Designing a minibinder for an Aha1-like domain

How does a small protein grip a surface that is partly oily and partly charged? It has to shield the nonpolar side chains from water without stranding the charges beside them. That is the problem posed by this site on the Activator of Hsp90 ATPase homologue 1/2-like C-terminal domain-containing protein from unclassified Chloroflexota. Every structure and binding change described here is a computer prediction, not an observation.

The target sequence is: MDARDVSTDPPGATQRWVRMERRLDASAERAFRAWTDPEELARWLPERIEGGLAVGARSVLVWAGARVWWDVLEVHPSNTFLFRRPWLPDESIMTTVRVSVHPVGYGSRVELEDGPFPIDTPAGLDAWAAAIAAWAEALTMLRAHLDSSVDVRPRR

The starting binder, 75 residues long, is: MSEELEAFLRSFLRGIQNGSLSSEKIEEIKAVLRGYPLEELRRVVEEIIRREGLDIDVELIMDLFRSYRRYQSRR

Folding the sequences together gives this model.
């Protein structure tokens, strides 16, 4: 039965976030546009998008066999994009995603934070694991998208 | 050290870094957790990250493993 793992006893440990970052050759402004221009977002993340990405909009990102809504909360140009999204069809796990971009030399760094995930439940733990995989894939796709157009970097 | 474990964890970690991790692979990790102590998993993960220069936080991976192990031990 119990292999007690006292070091994982949970009072402050019942929530988790996904936190990831990637260095990009694209400028911060260019990287931010990839997230906030709906037509561009659809070139690297979903197969298509229904709706816009203005503050207060609900957009639906569409893949074969999946539809995911995003509720856009904040858009601070070339800095921060904030939205809520579900991770399960019954919407029992919904999180806030913050995408931040920062200039680094001639390029940029994108940071993503997604949470909180209530990992003291099976649904929350599975959602957290799914989000880790999904955002790692997304950030890899973002870099590939931006790198294909990097030879002439916009500077603003 | 098991060559099968190392090969699997390498595929898993590369999937995270390169965005090719599937939900199927997440389920396979649950099975691996039943078969190996966390201390061994940590050593193998650290070695792969170091050897291959992966841009992965080992503590994120171990936190995920510990979280699933805790659920398994309670059932």
């Amino acid at each position: 039965m119990d292999a007690r793992d006292v070091s994982t006893d949970p009072p402050g440990a019942t929530q988790r976030w996904v936190r990831m970052e990637r260095r990009l050759d694209a400028s911060a402004e260019r990287a931010f546009r990839a997230w906030t221009d709906p037509e561009e977002l659809a070139r690297w993340l979903p197969e298509r998008i229904e709706g816009g990405l203005a503050v207060g909009a609900r957009s639906v990102l569409v893949w074969a066999g999946a539809r995911v809504w995003w509720d856009v909360l904040e858009v601070h140009p070339s800095n921060t994009f904030l939205f809520r999204r579900p991770w399960l069809p019954d919407e029992s796990i919904m999180t806030t995603v913050r995408v931040s971009v920062h200039p680094v030399g001639y390029g940029s760094r994108v940071e993503l934070e997604d949470g909180p995930f209530p990992i003291d439940t099976p649904a929350g733990l599975d959602a957290w694991a799914a989000a880790i995989a999904a955002w790692a894939e997304a950030l890899t796709m973002l870099r590939a998208h931006l790198d294909s157009s990097v030879d002439v970097r916009p500077r603003r | 050290m098991s060559e099968e474990l190392e090969a699997f964890l390498r595929s898993f970690l590369r999937g995270i870094q390169n965005g090719s991790l599937s939900s199927e692979k997440i389920e396979e990790i649950k099975a691996v957790l039943r078969g190996y102590p966390l201390e061994e998993l940590r050593r193998v993960v650290e070695e792969i990250i170091r050897r291959e220069g992966l841009d992965i936080d080992v503590e994120l991976i171990m936190d995920l493993f510990r979280s699933y192990r805790r659920y398994q031990s309670r059932r």

Each step mutates the best binder so far, called the incumbent, and is judged against it.

The first step makes I26L and Y71L. Binder Ile26 rests on target Ala129, and binder Tyr71 on target Asp120, Thr121, Pro122 and Leu125. Would the mutant bind any differently? Yes, more strongly, by prediction, and both mutations are kept. Binder Leu26 lies against target Asp126, while Leu71 keeps the tyrosine's partners, suggesting that this patch needs no aromatic ring.

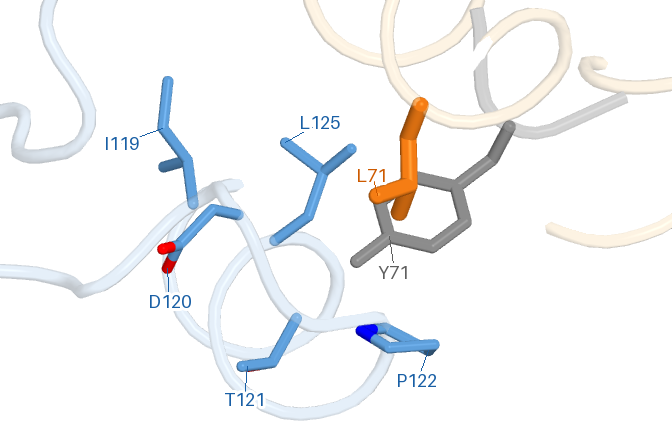
Y71L is shown by target Asp120, Thr121, Pro122 and Leu125, with the old side chain gray, the new one orange and target residues blue. The close-ups each come from a single predicted structure, whose polar contacts are dashed; the text follows the consensus of the predictions, so the two can differ.

Binder Leu21 touches target Ala133, and binder Leu71 covers the patch around target Pro122. Do L21I and L71I weaken or strengthen the grip? They weaken it in the model, so the incumbent stays. Binder Ile21 still meets target Ala133, but Ile71 loses target Pro122. Branching nearer the backbone may fit this surface less well.

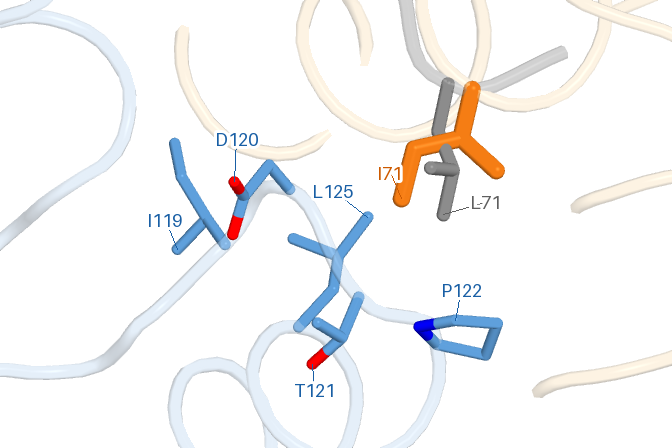
L71I is shown beside target Asp120, Pro122 and Leu125.

Next come D63E and S67E. Binder Asp63 forms a salt bridge with target Arg16, leans on Trp128 and sits near the like-charged Asp9; binder Ser67 touches target Leu125. Is the pair likely to harm binding? Yes, harm is predicted, and it is dropped. Both glutamates pair with target Arg16, and binder Glu67 also reaches target Ile119, Leu125 and Trp128. Crowding acids together may cost more than the added contacts return.

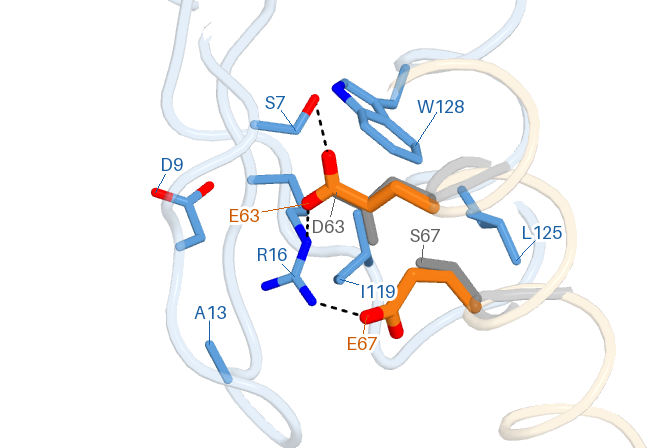
D63E and S67E are shown with target Asp9, Arg16, Leu125 and Trp128.

Binder Asp55 pairs with target Arg22 and Arg143, while binder Leu64 nestles against target Trp128, Ala129 and Ile132. Would D55G with L64F change binding? Yes, it is predicted to be far weaker, and the incumbent stands. The mutant cannot be placed reliably on the target. Lost charge pairing or an oversized ring could be responsible.

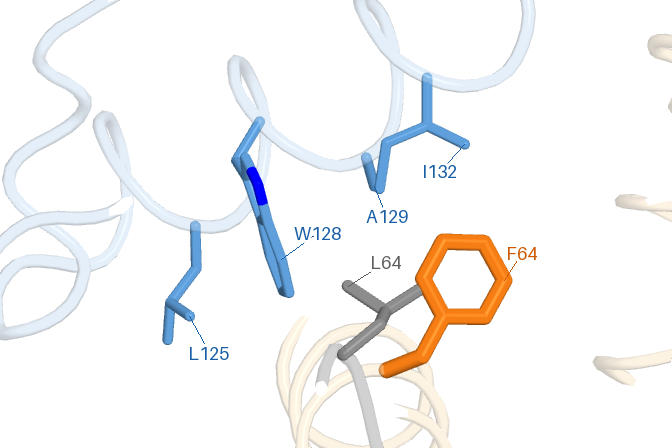
L64F is shown among target Leu125, Trp128, Ala129 and Ile132.

Binder Gly19 grazes target Ala133, Ala134 and Glu137, and binder Lys30 makes a salt bridge with target Asp126. Do G19K and K30Y loosen or tighten the hold? They loosen the predicted hold greatly and are discarded. No dependable bound arrangement emerges, perhaps because tyrosine cannot replace the salt bridge, or because the binder's loop needs glycine's flexibility.

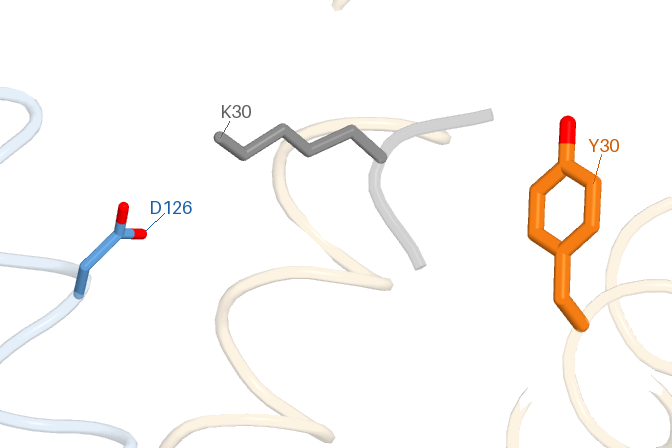
K30Y, laid onto the incumbent's pose, is shown beside target Asp126.

G15A alters a binder glycine that skims target Ala133, and D55E lengthens the acid facing target Arg22 and Arg143. Are they likely to hurt? No, they are predicted to help, and both join the incumbent. Binder Ala15 remains a marginal contact, while Glu55 keeps the salt bridges and now also lies along target Arg22. The extra reach may help, as may alanine's preference for helices.

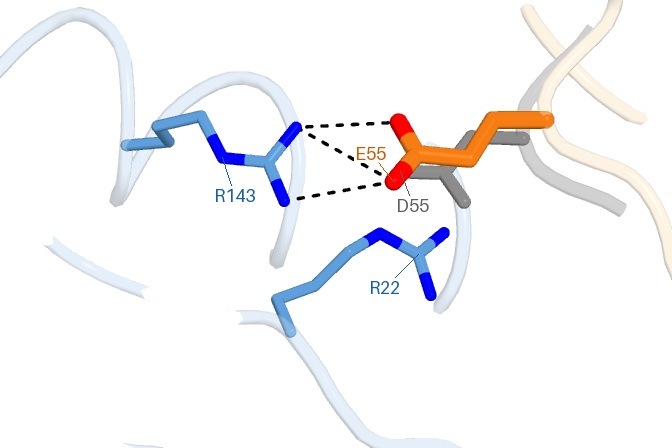
D55E is shown with target Arg22 and Arg143.

Binder Gly35 has no lasting contact with the target, and binder Leu60 rests on target Trp128 and Ile132. Would G35E and L60Q make a difference? Yes, computed binding is stronger, and both are carried forward. Binder Glu35 finds no partner, but Gln60 stays on target Ile132 and hydrogen-bonds to the backbone of target Arg19. Satisfying that strand's backbone is a plausible gain, though neither mutation is tested alone.

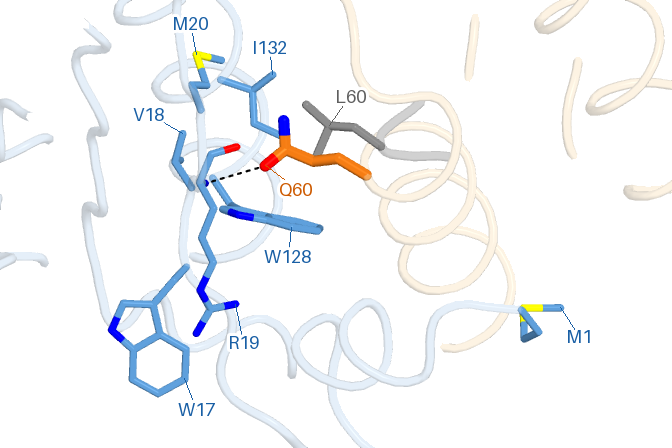
L60Q is shown near target Arg19, Trp128 and Ile132.

Binder Leu26 touches target Asp126; binder Tyr68 hydrogen-bonds to the same aspartate and covers target Leu125. Do L26A and Y68K weaken or strengthen the grip? They weaken it sharply in the model, and neither is kept. The complex is too uncertain to read. Both mutations remove nonpolar bulk, for which a new positive charge apparently does not compensate.

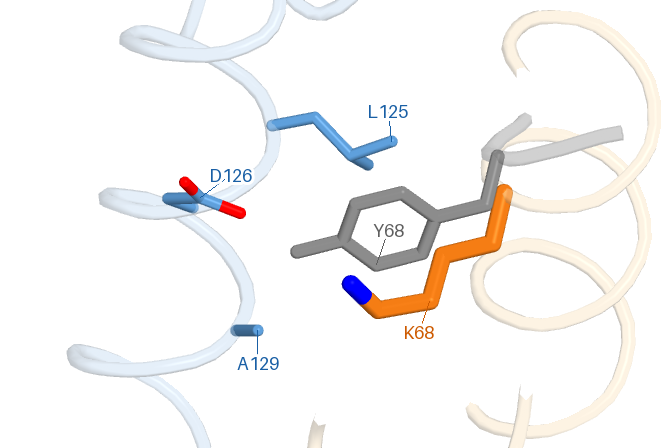
Y68K is shown with target Leu125, Asp126 and Ala129.

Q60Y replaces the binder glutamine that meets target Arg19 and Ile132, and L64I the leucine on target Trp128 and Ala129. Is this likely to be harmful? Yes, very harmful by prediction, so the incumbent remains. Binder Tyr60 keeps the backbone hydrogen bond, and both new residues touch target Trp128 and Ile132, but binder Ile64 misses target Ala129. Shape seems to matter here beyond mere oiliness.

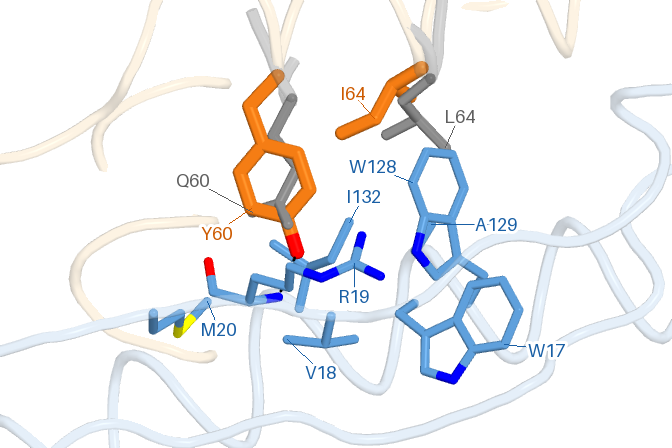
Q60Y and L64I are shown by target Arg19, Trp128, Ala129 and Ile132.

Binder Glu55 engages target Arg22 and Arg143, and binder Tyr68 engages target Leu125 and Asp126. Would E55S with Y68L alter binding? Yes, it is expected to be much weaker, and the pair is set aside. The model finds no convincing placement. Serine lacks the charge and leucine the hydroxyl, so lost polar contacts are a likely cause.

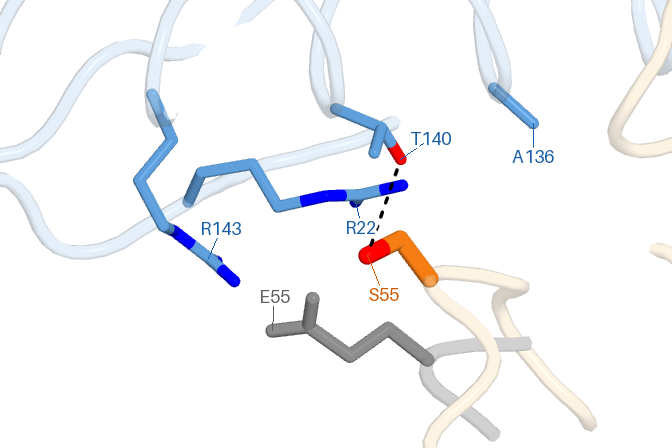
E55S is shown near target Arg22, Thr140 and Arg143.

D63V and S67Q change the binder aspartate on target Arg16 and Trp128 and the serine on target Leu125. Does the hold slacken or tighten? The predicted hold slackens greatly, and the incumbent stays. Binder Val63 touches the same neighbors without the salt bridge, while Gln67 adds a hydrogen bond to the backbone of target Ile119. That bond may be a poor trade for the charge pair.

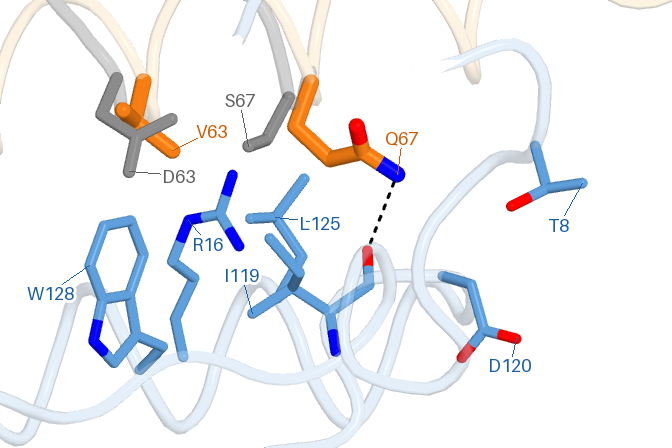
D63V and S67Q are shown with target Arg16, Ile119, Leu125 and Trp128.

Binder Ile16 only brushes target Ile132, Ala133 and Ala136, and binder Ile56 has no consistent partner. Are I16V and I56L likely to do damage? No, a benefit is predicted, and both are adopted. Binder Val16 settles onto target Ile132 and Ala133, and binder Leu56 just reaches target Ala136. The smaller valine may let the helices sit closer, though the credit cannot be divided.

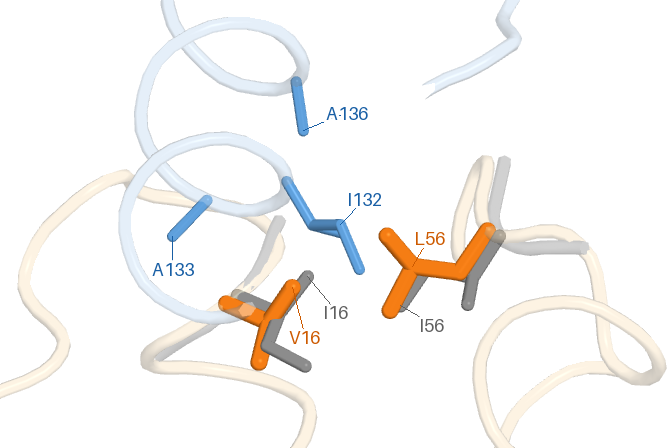
I16V and I56L are shown beside target Ile132, Ala133 and Ala136.

Binder Leu26 lies against target Asp126, and binder Leu56 skims target Ala136. Would L26F and L56M leave binding any different? Yes, far weaker in the calculation, so both leucines stay. Binder Phe26 shifts to target Ala129, and binder Met56 makes no lasting contact. The ring may disturb the fit, but these modest changes do not explain so large a loss.

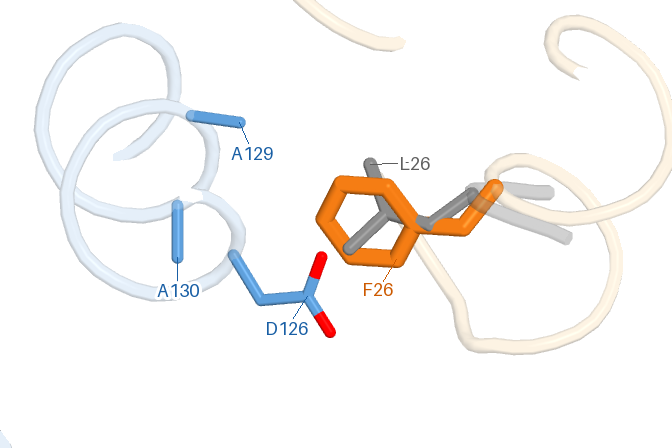
L26F is shown with target Asp126, Ala129 and Ala130.

Binder Gln60 meets the target's Arg19 backbone and Ile132, while binder Leu71 covers target Asp120, Pro122 and Leu125. Do Q60E and L71Y weaken or strengthen the grip? They are predicted to weaken it and are dropped. Binder Glu60 keeps the glutamine's contacts, but the restored tyrosine touches only target Thr121 and Pro122. Uncovering target Leu125, or partly burying a charge, could account for this.

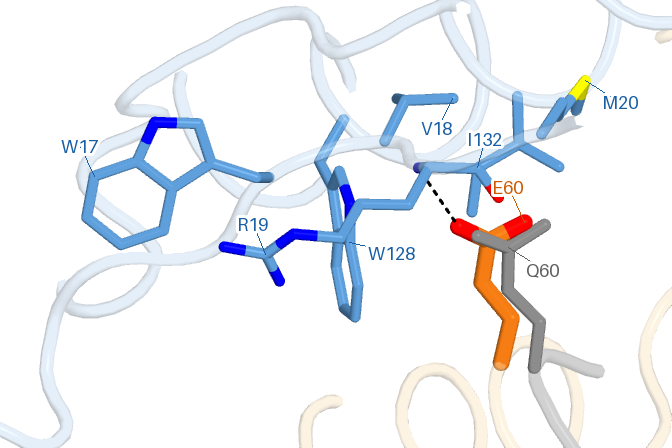
Q60E is shown near target Arg19, Trp128 and Ile132.

G19H replaces the binder glycine close to target Ala133, Ala134 and Glu137, and R70E reverses a positive charge near target Arg16. Is binding likely to suffer? Yes, the model says so, and the incumbent holds. Binder His19 presses on the glycine's neighbors and hydrogen-bonds to target Glu137, while binder Glu70 finds no partner. Binder Glu55 gains a hydrogen bond to target Thr140, but binder Leu21 leaves target Ala133, suggesting a costly shift of the loop.

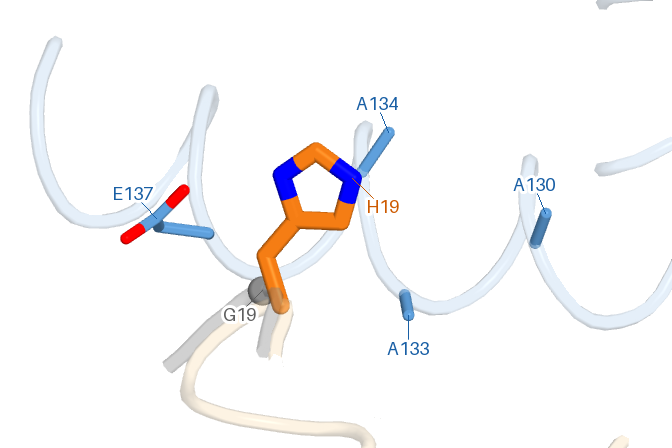
G19H is shown beside target Ala133, Ala134 and Glu137.

Binder Ala15 lightly touches target Ala133, and binder Ser67 sits on target Leu125. Would A15F and S67I change binding? Yes, predicted binding falls steeply, and neither is retained. Binder Phe15 makes no stable contact, while Ile67 meets target Arg16, Ile119, Leu125 and Trp128. Elsewhere, binder Lys30 loses its salt bridge and Leu71 loses target Asp120 and Pro122, as though added bulk levers the binder out of position.

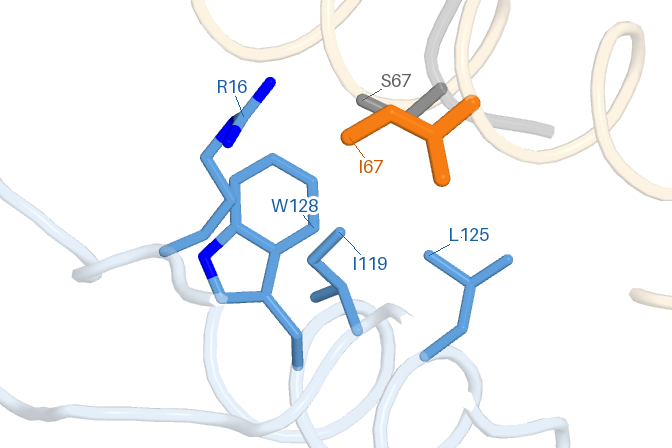
S67I is shown among target Arg16, Ile119, Leu125 and Trp128.

E55Y and L64W replace the binder glutamate paired with target Arg22 and Arg143 and the leucine on target Trp128 and Ala129. Is the hold weaker or stronger? It is computed to be much weaker, leaving the incumbent in place. There is no trustworthy structure to inspect, but a missing charge and an overfilled contact are both plausible causes.

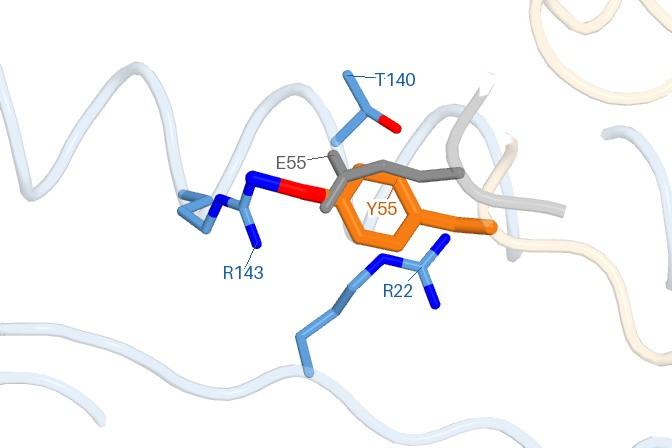
E55Y is shown with target Arg22, Thr140 and Arg143.

Binder Leu64 still rests on target Trp128 and Ala129, and binder Arg74 forms a salt bridge with target Asp9. Are L64N and R74K likely to be harmful? Yes, severely so by prediction, and both are rejected. The binder's position becomes uncertain. Since lysine preserves the charge, suspicion falls on the polar asparagine in an oily patch, though this step does not isolate it.

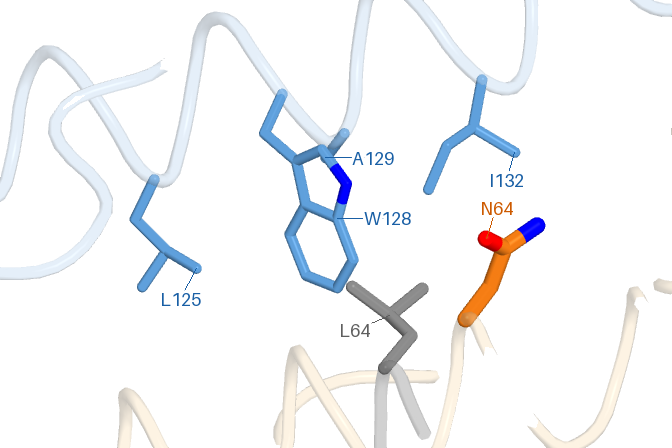
L64N is shown among target Leu125, Trp128, Ala129 and Ile132.

Binder Gln17 hydrogen-bonds to target Thr140, and binder Leu21 covers target Ala129 and Ala133. Would Q17H with L21E bind any differently? Yes, far more weakly in the model, so the incumbent is unchanged. Binder His17 merely brushes target Ala136, Glu137 and Thr140, binder Glu21 retains only target Ala133, and binder Leu26 leaves target Asp126. Both the lost hydrogen bond and a charge on a nonpolar surface may contribute.

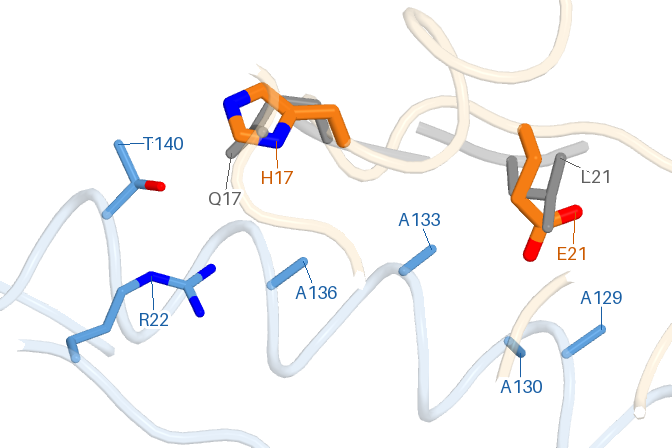
Q17H and L21E are shown by target Ala129, Ala133, Ala136 and Thr140.

The best design overall carries G15A, I16V, I26L, G35E, D55E, I56L, L60Q and Y71L. It is predicted to bind far better than the start, with a confidently modelled interface.

Its sequence is: MSEELEAFLRSFLRAVQNGSLSSEKLEEIKAVLREYPLEELRRVVEEIIRREGLELDVEQIMDLFRSYRRLQSRR

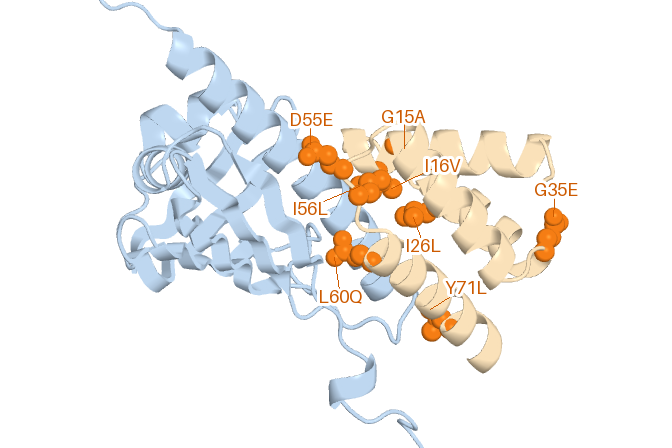
The final complex is shown with the target pale blue, the binder pale orange and side chains that differ from the start as orange spheres.

What, then, does this target want? Mutations come in pairs throughout, so preferences at single positions are inferences. The predictions favor medium-sized nonpolar side chains against the target helix that runs through Leu125, Trp128, Ala129, Ile132 and Ala133: valine at binder position 16, and leucine at 21, 26, 64 and 71.

Around that core, they favor matched polar partners. Binder Glu55 pairs with target Arg22 and Arg143, binder Asp63 with target Arg16, and binder Arg74 with target Asp9, while binder Lys30 and Tyr68 share target Asp126. Neutral glutamines at binder positions 17 and 60 supply hydrogen bonds to target Thr140 and the target's Arg19 backbone, respectively.

The predictions disfavor removing those salt bridges, exchanging the core leucines for aromatic, beta-branched or polar residues, and enlarging binder Gly19 or Ser67. A side chain that gains contacts locally can still leave the whole binder with a weaker predicted grip.